Side-chain requirements of a nanobody interface with a stress-response A/B barrel protein

The target was a stress-response A/B barrel domain-containing protein from Flammeovirgaceae, represented by this sequence: MINHTVLFKLKEETTATQKQELIDALQALGGKIDELKEIQVKENFSDRSKGFDVVLYSIFDSKADLESYQVHPAHVKVVGENVKPILADILVADIEY

The starting binder was a nanobody (VHH) of 123 residues: DVQLVESGGGLVQPGGSLRLSCAASGRTSSLAEMGWFRQAPGKEREFIGAIYLSDGLIYYALSEYGRFTISRDNSKNTLYLQMNSLRPEDTAVYYCAADRSPNAFLARDYGYWGQGTLVTVSS

Predicted complex (target, then binder):
Amino acid sequence: MINHTVLFKLKEETTATQKQELIDALQALGGKIDELKEIQVKENFSDRSKGFDVVLYSIFDSKADLESYQVHPAHVKVVGENVKPILADILVADIEY
Amino acid sequence: DVQLVESGGGLVQPGGSLRLSCAASGRTSSLAEMGWFRQAPGKEREFIGAIYLSDGLIYYALSEYGRFTISRDNSKNTLYLQMNSLRPEDTAVYYCAADRSPNAFLARDYGYWGQGTLVTVSS
């Protein structure tokens, strides 16, 4: 099993609407990509977030399934339309269990 | 092994249009995406839009509101940025970028860059 966790830091000028659209678009990938077994996209409420305000949690059966997800047309479209335009920084944790 | 050369920048009046070109050469068959960024003075590079080369999917930064259009030629070695309804805040150096992976999220993730072409929007 693979846990793919992503922390997003958004640009200072990002609106609440843009943030919600990012969350909704990423969450919707769960219905579009078979390899994506679980996904949750939530706002980070920690006072130790260091500005990483949005968290994506996801589960895959294998590293190969994670790779298939990353090149999937639906994922590429969301990254280009909703993530890249407002992203200031990103941290990714990929763990196998 | 991949070279990107931008052209078409210059001075244009507010409300005007400009078309930028990016010629790619070298080992271009391994590229997964090509795209446009811009950098205004004192700011970080800002994503504009890109094309995924395997299927031709084009995507844009939401902030552009339909003023900019990406296209490519039949050979797929030249990427274009058509910019319409230009405003003084569009003044920046415009960069072509490319990467072998569709997982490039930030400017620092892109492996190939052109030299940039300056666009100045001023009356």
């Amino acid at each position: 099993m693979i846990n793919h966790t992503v922390l997003f830091k958004l640009k200072e000028e990002t609106t609440a609407t843009q943030k919600q659209e990012l969350i909704d678009a990423l969450q919707a990938l769960g219905g579009k990509i078979d390899e994506l077994k679980e996904i949750q996209v939530k706002e980070n409420f920690s006072d130790r977030s260091k500005g990483f305000d949005v968290v994506l949690y996801s589960i895959f059966d294998s590293k190969a399934d994670l790779e298939s997800y990353q090149v999937h047309p639906a994922h590429v479209k969301v990254v280009g339309e909703n993530v890249k335009p407002i992203l200031a920084d990103i941290l990714v944790a990929d763990i196998e269990y | 092994d991949v070279q990107l050369v931008e052209s078409g920048g210059g001075l244009v009046q507010p409300g005007g249009s400009l078309r930028l070109s990016c010629a790619a050469s070298g080992r271009t068959s391994s590229l997964a995406e090509m795209g446009w960024f811009r950098q205004a003075p004192g700011k970080e590079r800002e994503f504009i839009g890109a094309i995924y080369l395997s299927d031709g999917l084009i995507y844009y930064a939401l902030s552009e509101y339909g003023r900019f259009t990406i296209s490519r030629d039949n050979s797929k070695n030249t990427l274009y940025l058509q910019m319409n309804s230009l405003r003084p805040e569009d003044t920046a150096v415009y960069y072509c970028a490319a990467d072998r992976s569709p997982n490039a999220f930030l400017a620092r993730d892109y492996g190939y860059w052109g030299q940039g072409t300056l666009v100045t929007v001023s009356s």

The site comprised a largely helical stretch of the target from Gln70 to Lys84, the following loop, and a strand from Ala88 to Ile90. Target Lys84 formed a salt bridge with binder Glu33, while the binder's CDR2 and CDR3 loops covered much of the surrounding surface. Residues are numbered sequentially along each chain, not by an antibody scheme. All structures and effects on binding described here were computed by structure prediction, and none was measured in a laboratory. Each round began from the best design so far, termed the parent.

The first round changed binder Asp55 to Arg and Phe105 to Glu. Asp55 had grazed target Pro73, and Phe105 had rested against target Val79, Val83, Leu87 and Ile90. Predicted affinity worsened greatly, and the parent was kept. The variant could not be placed reliably on the target. A carboxylate facing a hydrophobic patch was a plausible cause, although the two substitutions were not separated.

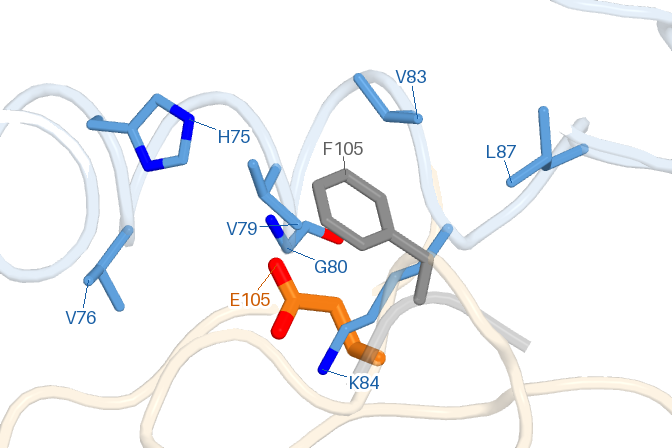
Phe105 to Glu, overlaid on the parent's pose, with the old side chain gray, the new one orange and target residues, including Val79, Val83 and Leu87, blue. Each close-up shows one of several predicted models, with close polar atoms joined by dashes; the text goes by what most predictions agree on, which may be fewer bonds.

The second round changed binder Tyr110, a hydrogen-bond partner of target Lys84, to Thr. This pushed predicted binding sharply downward, and the substitution was dropped. No dependable bound arrangement emerged. Threonine has a hydroxyl too, but was probably too short to reach the lysine.

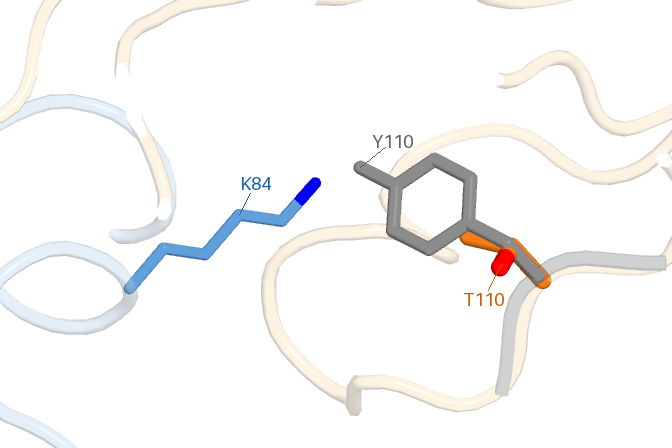
Tyr110 to Thr, overlaid on the parent's pose beside target Lys84.

In the third round, binder Pro102, which lay against target Val71, was changed to Val. The consequence was stronger predicted binding, and the variant became the parent. Val102 kept the contact, while binder Asn103 eased away from target Gln70. A compact hydrophobic residue without proline's backbone constraint may have let the loop settle more comfortably.

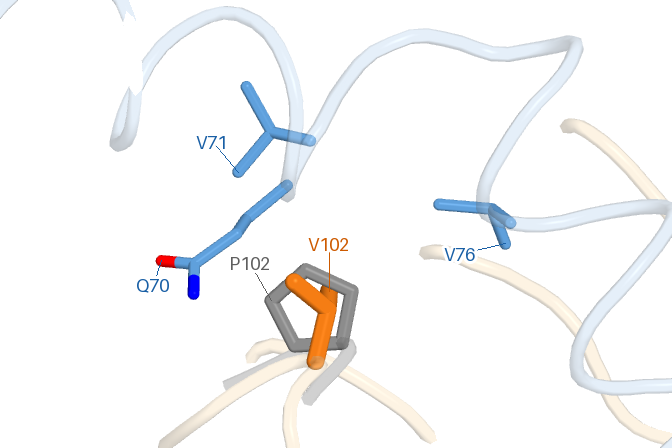
Pro102 to Val, with target Gln70, Val71 and Val76.

The fourth round combined binder Leu57 to Ile with Tyr59 to Phe. Leu57 had touched target Pro73, and Tyr59 had met target Val76, Lys77 and Gly80 while hydrogen bonding to Lys84. The pair was expected to leave the binder holding about as tightly, and was not adopted. Ile57 still reached Pro73, and Phe59 kept Val76 and Gly80 but lost both lysines, suggesting that the hydroxyl was dispensable.

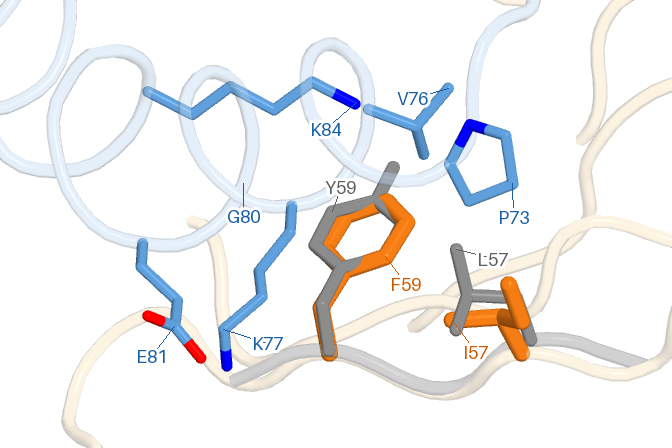
Tyr59 to Phe and Leu57 to Ile, with target Pro73, Val76, Lys77, Gly80 and Lys84.

The fifth round changed binder Tyr110, still hydrogen bonded to target Lys84, to Val. Computed affinity worsened, so the tyrosine stayed. Val110 made no persistent contact with the target. Together with the threonine result, this suggested that short, branched side chains could not stand in for tyrosine's reach.

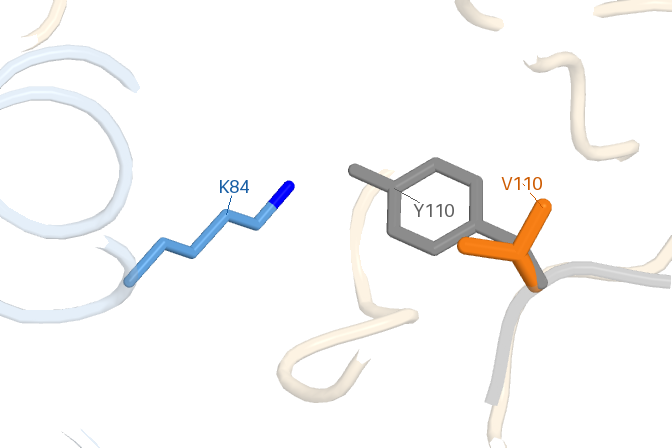
Tyr110 to Val, with target Lys84.

The sixth round changed binder Met34 to Val in CDR1 and Ser54 to Glu in CDR2. Neither original residue had consistently touched the target. The pair drove predicted binding strongly upward, and both were carried forward. The new residues also lacked lasting contacts, but binder Tyr52 gained a hydrogen bond to the backbone of target Val71. An indirect adjustment of the loops was possible, though the contacts did not explain so large a gain and neither substitution could be credited alone.

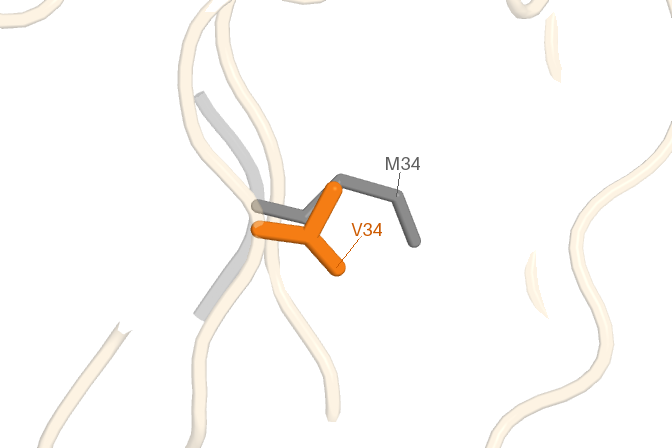
Met34 to Val, with no target residue near enough to be drawn.

In the seventh round, binder Gly111, a CDR3 residue with no regular target partner, was changed to Ala. The modelled consequence was weaker binding, and glycine was retained. Ala111 likewise had no partner, so the contacts offered no explanation. The loop may have needed glycine's conformational freedom.

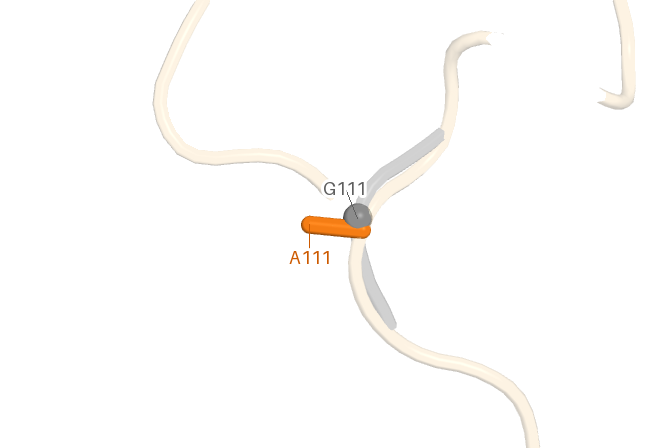
Gly111 to Ala, with no target residue within drawing distance.

The eighth round changed binder Phe105 to Leu, at the patch formed by target Val79, Val83, Leu87 and Ile90. In the prediction this left the binder attached much less tightly, and the parent stood. Leu105 touched target Val79, Lys84 and Leu87 but missed Val83 and Ile90. Binder Tyr52 also lost its bond to target Val71, and binder Leu57 its contact with target Lys77. Hydrophobicity alone seemed insufficient without a broad ring to span the patch.

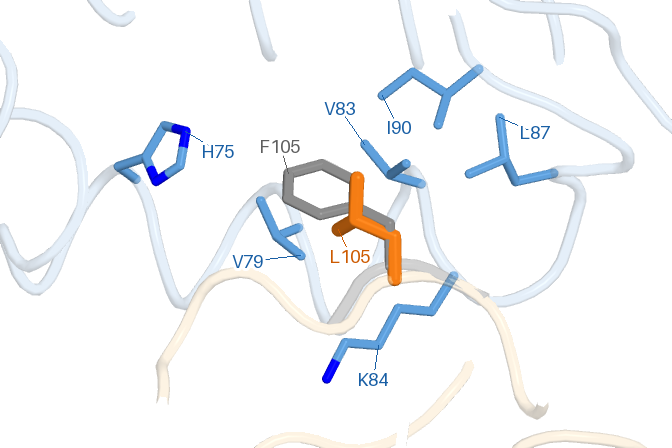
Phe105 to Leu, with target Val79, Val83, Lys84, Leu87 and Ile90.

The ninth round changed binder Val102, by then in contact with target Val71 and Val76, to Arg. Predicted affinity fell steeply, and the variant was discarded. Arg102 kept only Val71, and the links from binder Tyr52 to target Val71 and binder Leu57 to target Lys77 again disappeared. A long, charged side chain probably suited this small nonpolar surface poorly.

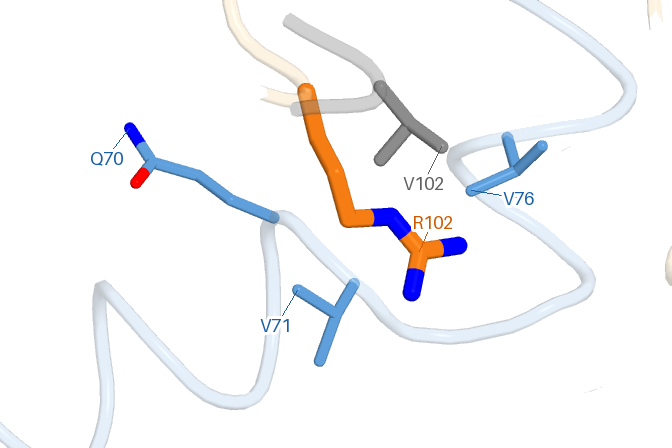
Val102 to Arg, with target Gln70, Val71 and Val76.

The tenth round paired binder Val102 to Phe with Phe105 to Tyr. The valine had touched target Val71 and Val76, and the phenylalanine target Val79, Val83, Leu87 and Ile90. Together they moved computed binding downward, and neither was kept. Tyr105 covered the same patch, whereas Phe102 lost Val76, and binder Tyr52 and Leu57 lost the same links as in the preceding round. Extra bulk at 102 or a hydroxyl in nonpolar surroundings at 105 could each have contributed.

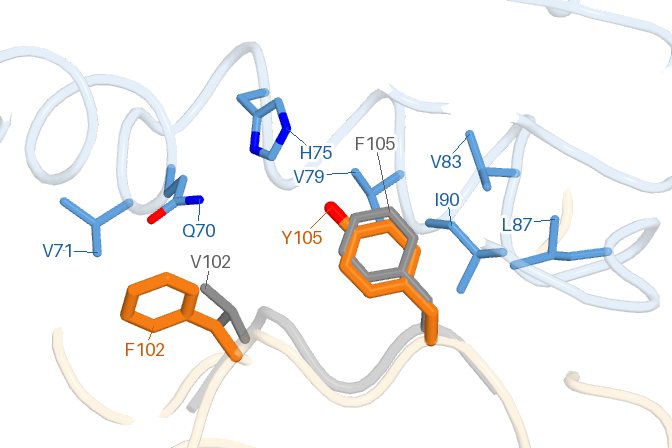
Phe105 to Tyr and Val102 to Phe, with target Val71, Val79, Val83, Leu87 and Ile90.

In the eleventh round, binder Val102, against target Val71 and Val76, was changed to Tyr. The result was greatly weakened predicted binding, so valine remained. Tyr102 reached both target valines, but the bond from binder Tyr52 to target Val71 was lost, as were the contacts of binder Leu57 with target Pro73 and binder Leu62 with target Glu81. Every large replacement at 102 had coincided with losses in CDR2, which suggested crowding.

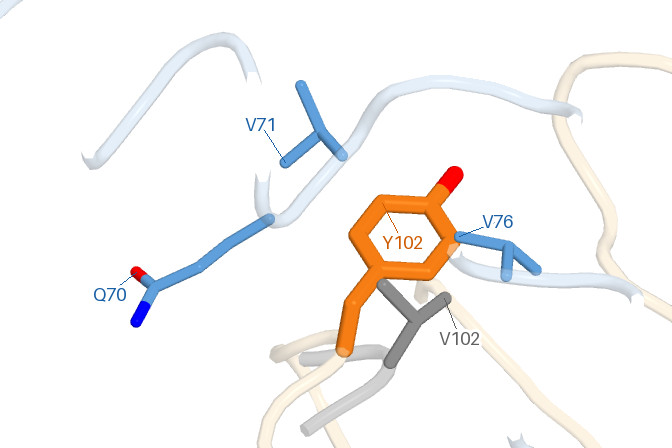
Val102 to Tyr, with target Gln70, Val71 and Val76.

The twelfth round changed binder Asp55, which only brushed target Pro73, to Thr. This was predicted to leave the binder gripping more tightly, and the variant became the parent. Thr55 made the same marginal contact, and binder Leu57 no longer met target Lys77. The contacts did not account for the gain, although a neutral residue may have been easier to accommodate beside the nonpolar proline.

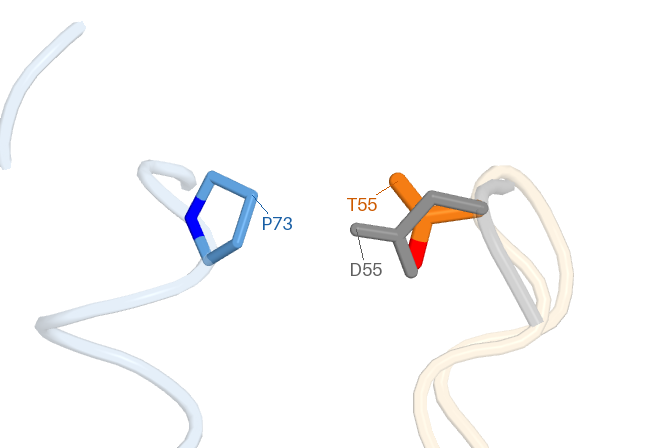
Asp55 to Thr, with target Pro73.

The thirteenth round changed binder Tyr52 to Phe and Asn103 to Asp. Tyr52 had bonded to the backbone of target Val71 and leaned on Val76, while Asn103 had skimmed target Gln70 and His75. Modelled affinity worsened, and the pair was set aside. Phe52 touched both valines without the hydrogen bond, and Asp103 skimmed only Gln70. Binder framework residues Leu62 and Tyr65 lost their hydrogen bonds to target Glu81. Either the missing hydroxyl or the added charge could have been responsible.

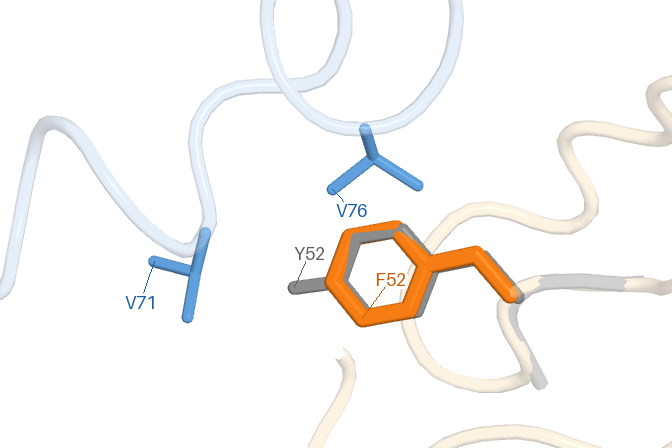
Tyr52 to Phe, with target Val71 and Val76.

The fourteenth round changed binder Tyr52 alone, with the same contacts to target Val71 and Val76, to Leu. Predicted binding scarcely moved, and the parent was retained. Leu52 lay against Val71 without a hydrogen bond. Binder Leu57 gained contact with target Val76, and binder Tyr59 and Tyr60 gained hydrogen bonds to target Lys84 and Glu81, respectively, while framework contacts with target Gly80 and Pro85 were lost. The Tyr52 hydrogen bond thus appeared replaceable, perhaps because neighbouring residues compensated.

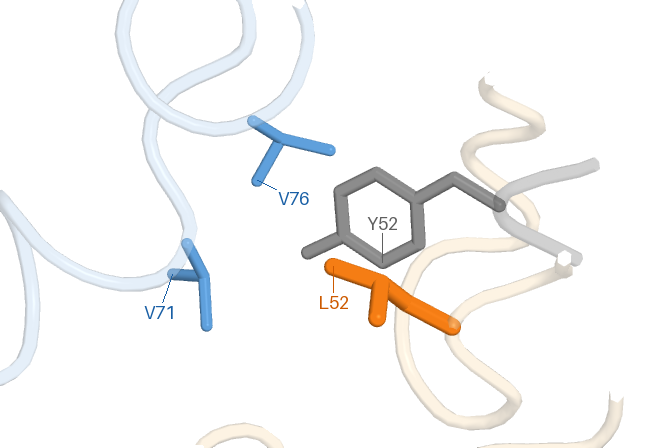
Tyr52 to Leu, with target Val71 and Val76.

In the fifteenth round, binder Leu57, which rested on target Pro73, was changed to Trp. The computed consequence was much weaker binding, and leucine stayed. Trp57 still met Pro73 and binder Tyr59 gained target Lys77, but hydrogen bonds from binder Tyr52 to target Val71 and from binder Leu62 and Tyr65 to target Glu81 vanished. The bulky indole probably shifted the binder's seating on the helical surface.

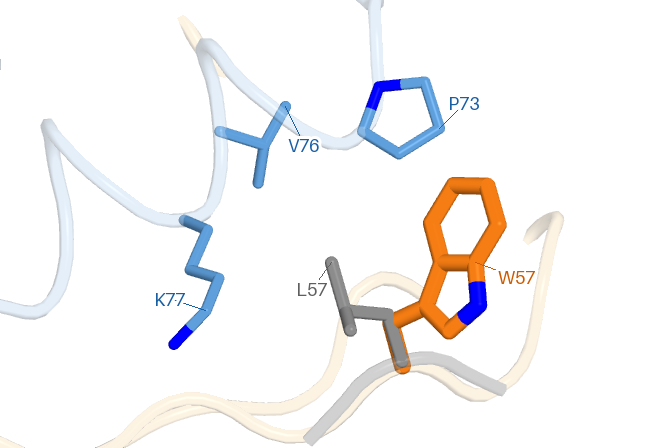
Leu57 to Trp, with target Pro73, Val76 and Lys77.

The sixteenth round changed binder Arg108, which formed a salt bridge with target Asp89, to Val. The binder was expected to hold about as tightly as before, and the parent was unchanged. Val108 had no stable target contact. The bridge apparently contributed little, as is common when water competes for charged groups.

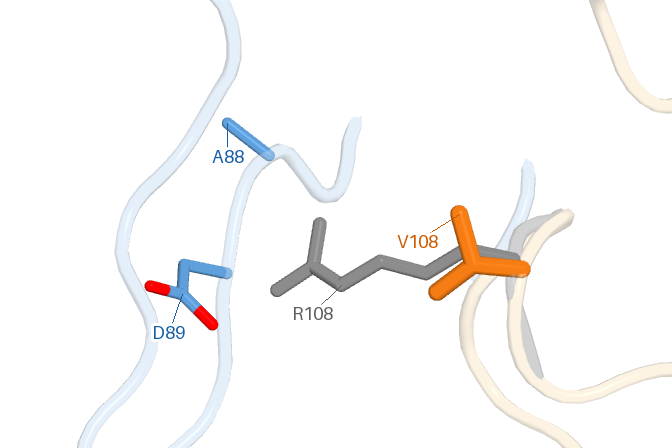
Arg108 to Val, with target Ala88 and Asp89.

The seventeenth round changed binder Leu106, which lay along target Leu87, Ala88 and Asp89, to Lys. Predicted affinity worsened severely, and the substitution was rejected. Lys106 kept those contacts and even added a hydrogen bond to the Ala88 backbone and a salt bridge with Asp89. However, binder Phe47 parted from target Pro85, and binder Tyr65 from target Glu81. The new polar bonds may not have repaid these losses and the cost of stripping water from a charge.

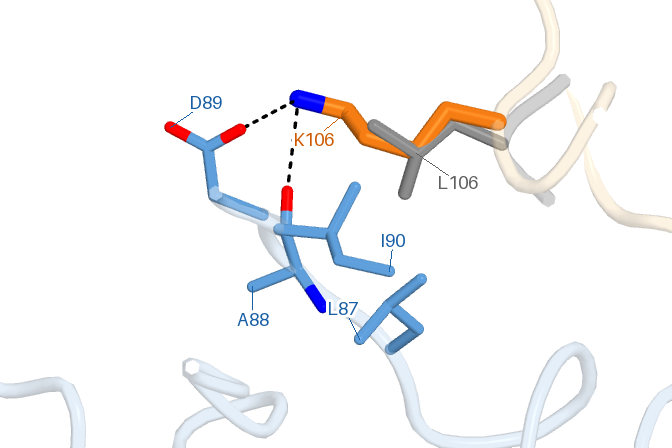
Leu106 to Lys, with target Leu87, Ala88, Asp89 and Ile90.

The best design overall came from the twelfth round and carried Met34 to Val, Ser54 to Glu, Asp55 to Thr and Pro102 to Val. Its interface was modelled with confidence, and its predicted binding was far better than that of the starting nanobody.

Its sequence was: DVQLVESGGGLVQPGGSLRLSCAASGRTSSLAEVGWFRQAPGKEREFIGAIYLETGLIYYALSEYGRFTISRDNSKNTLYLQMNSLRPEDTAVYYCAADRSVNAFLARDYGYWGQGTLVTVSS

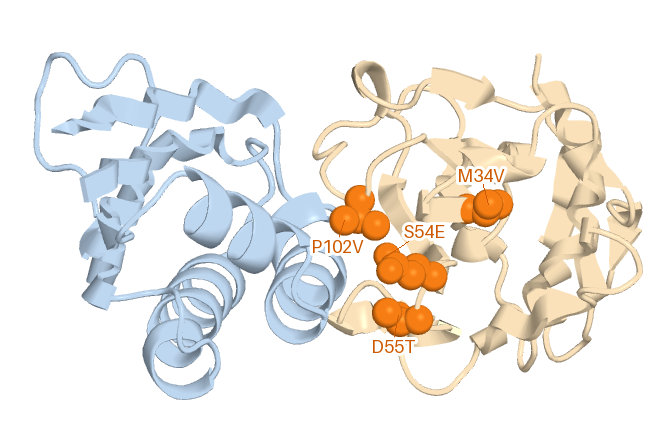
The final complex, with the target pale blue, the binder pale orange and the side chains that differ from the start as orange spheres.

Overall, the predictions favored a binder anchored by CDR3, with phenylalanine at 105 spanning target Val79, Val83, Leu87 and Ile90, tyrosine at 110 reaching target Lys84, a compact valine at 102 against target Val71 and Val76, and leucine at 106 along the target strand. Binder Glu33 and the Ala104 backbone also held target Lys84, and the framework met target Glu81 and Pro85, although those binder positions were never varied. Around this core the predictions preferred a medium-sized aliphatic residue at 57, threonine at 55, glycine at 111, and Val34 with Glu54 as a pair. They tolerated leucine at 52, valine at 108, and phenylalanine at 59 alongside isoleucine at 57. They disfavored large side chains at 57 or 102, short ones at 110, loss of the ring at 105, and lysine at 106, even though it formed additional bonds.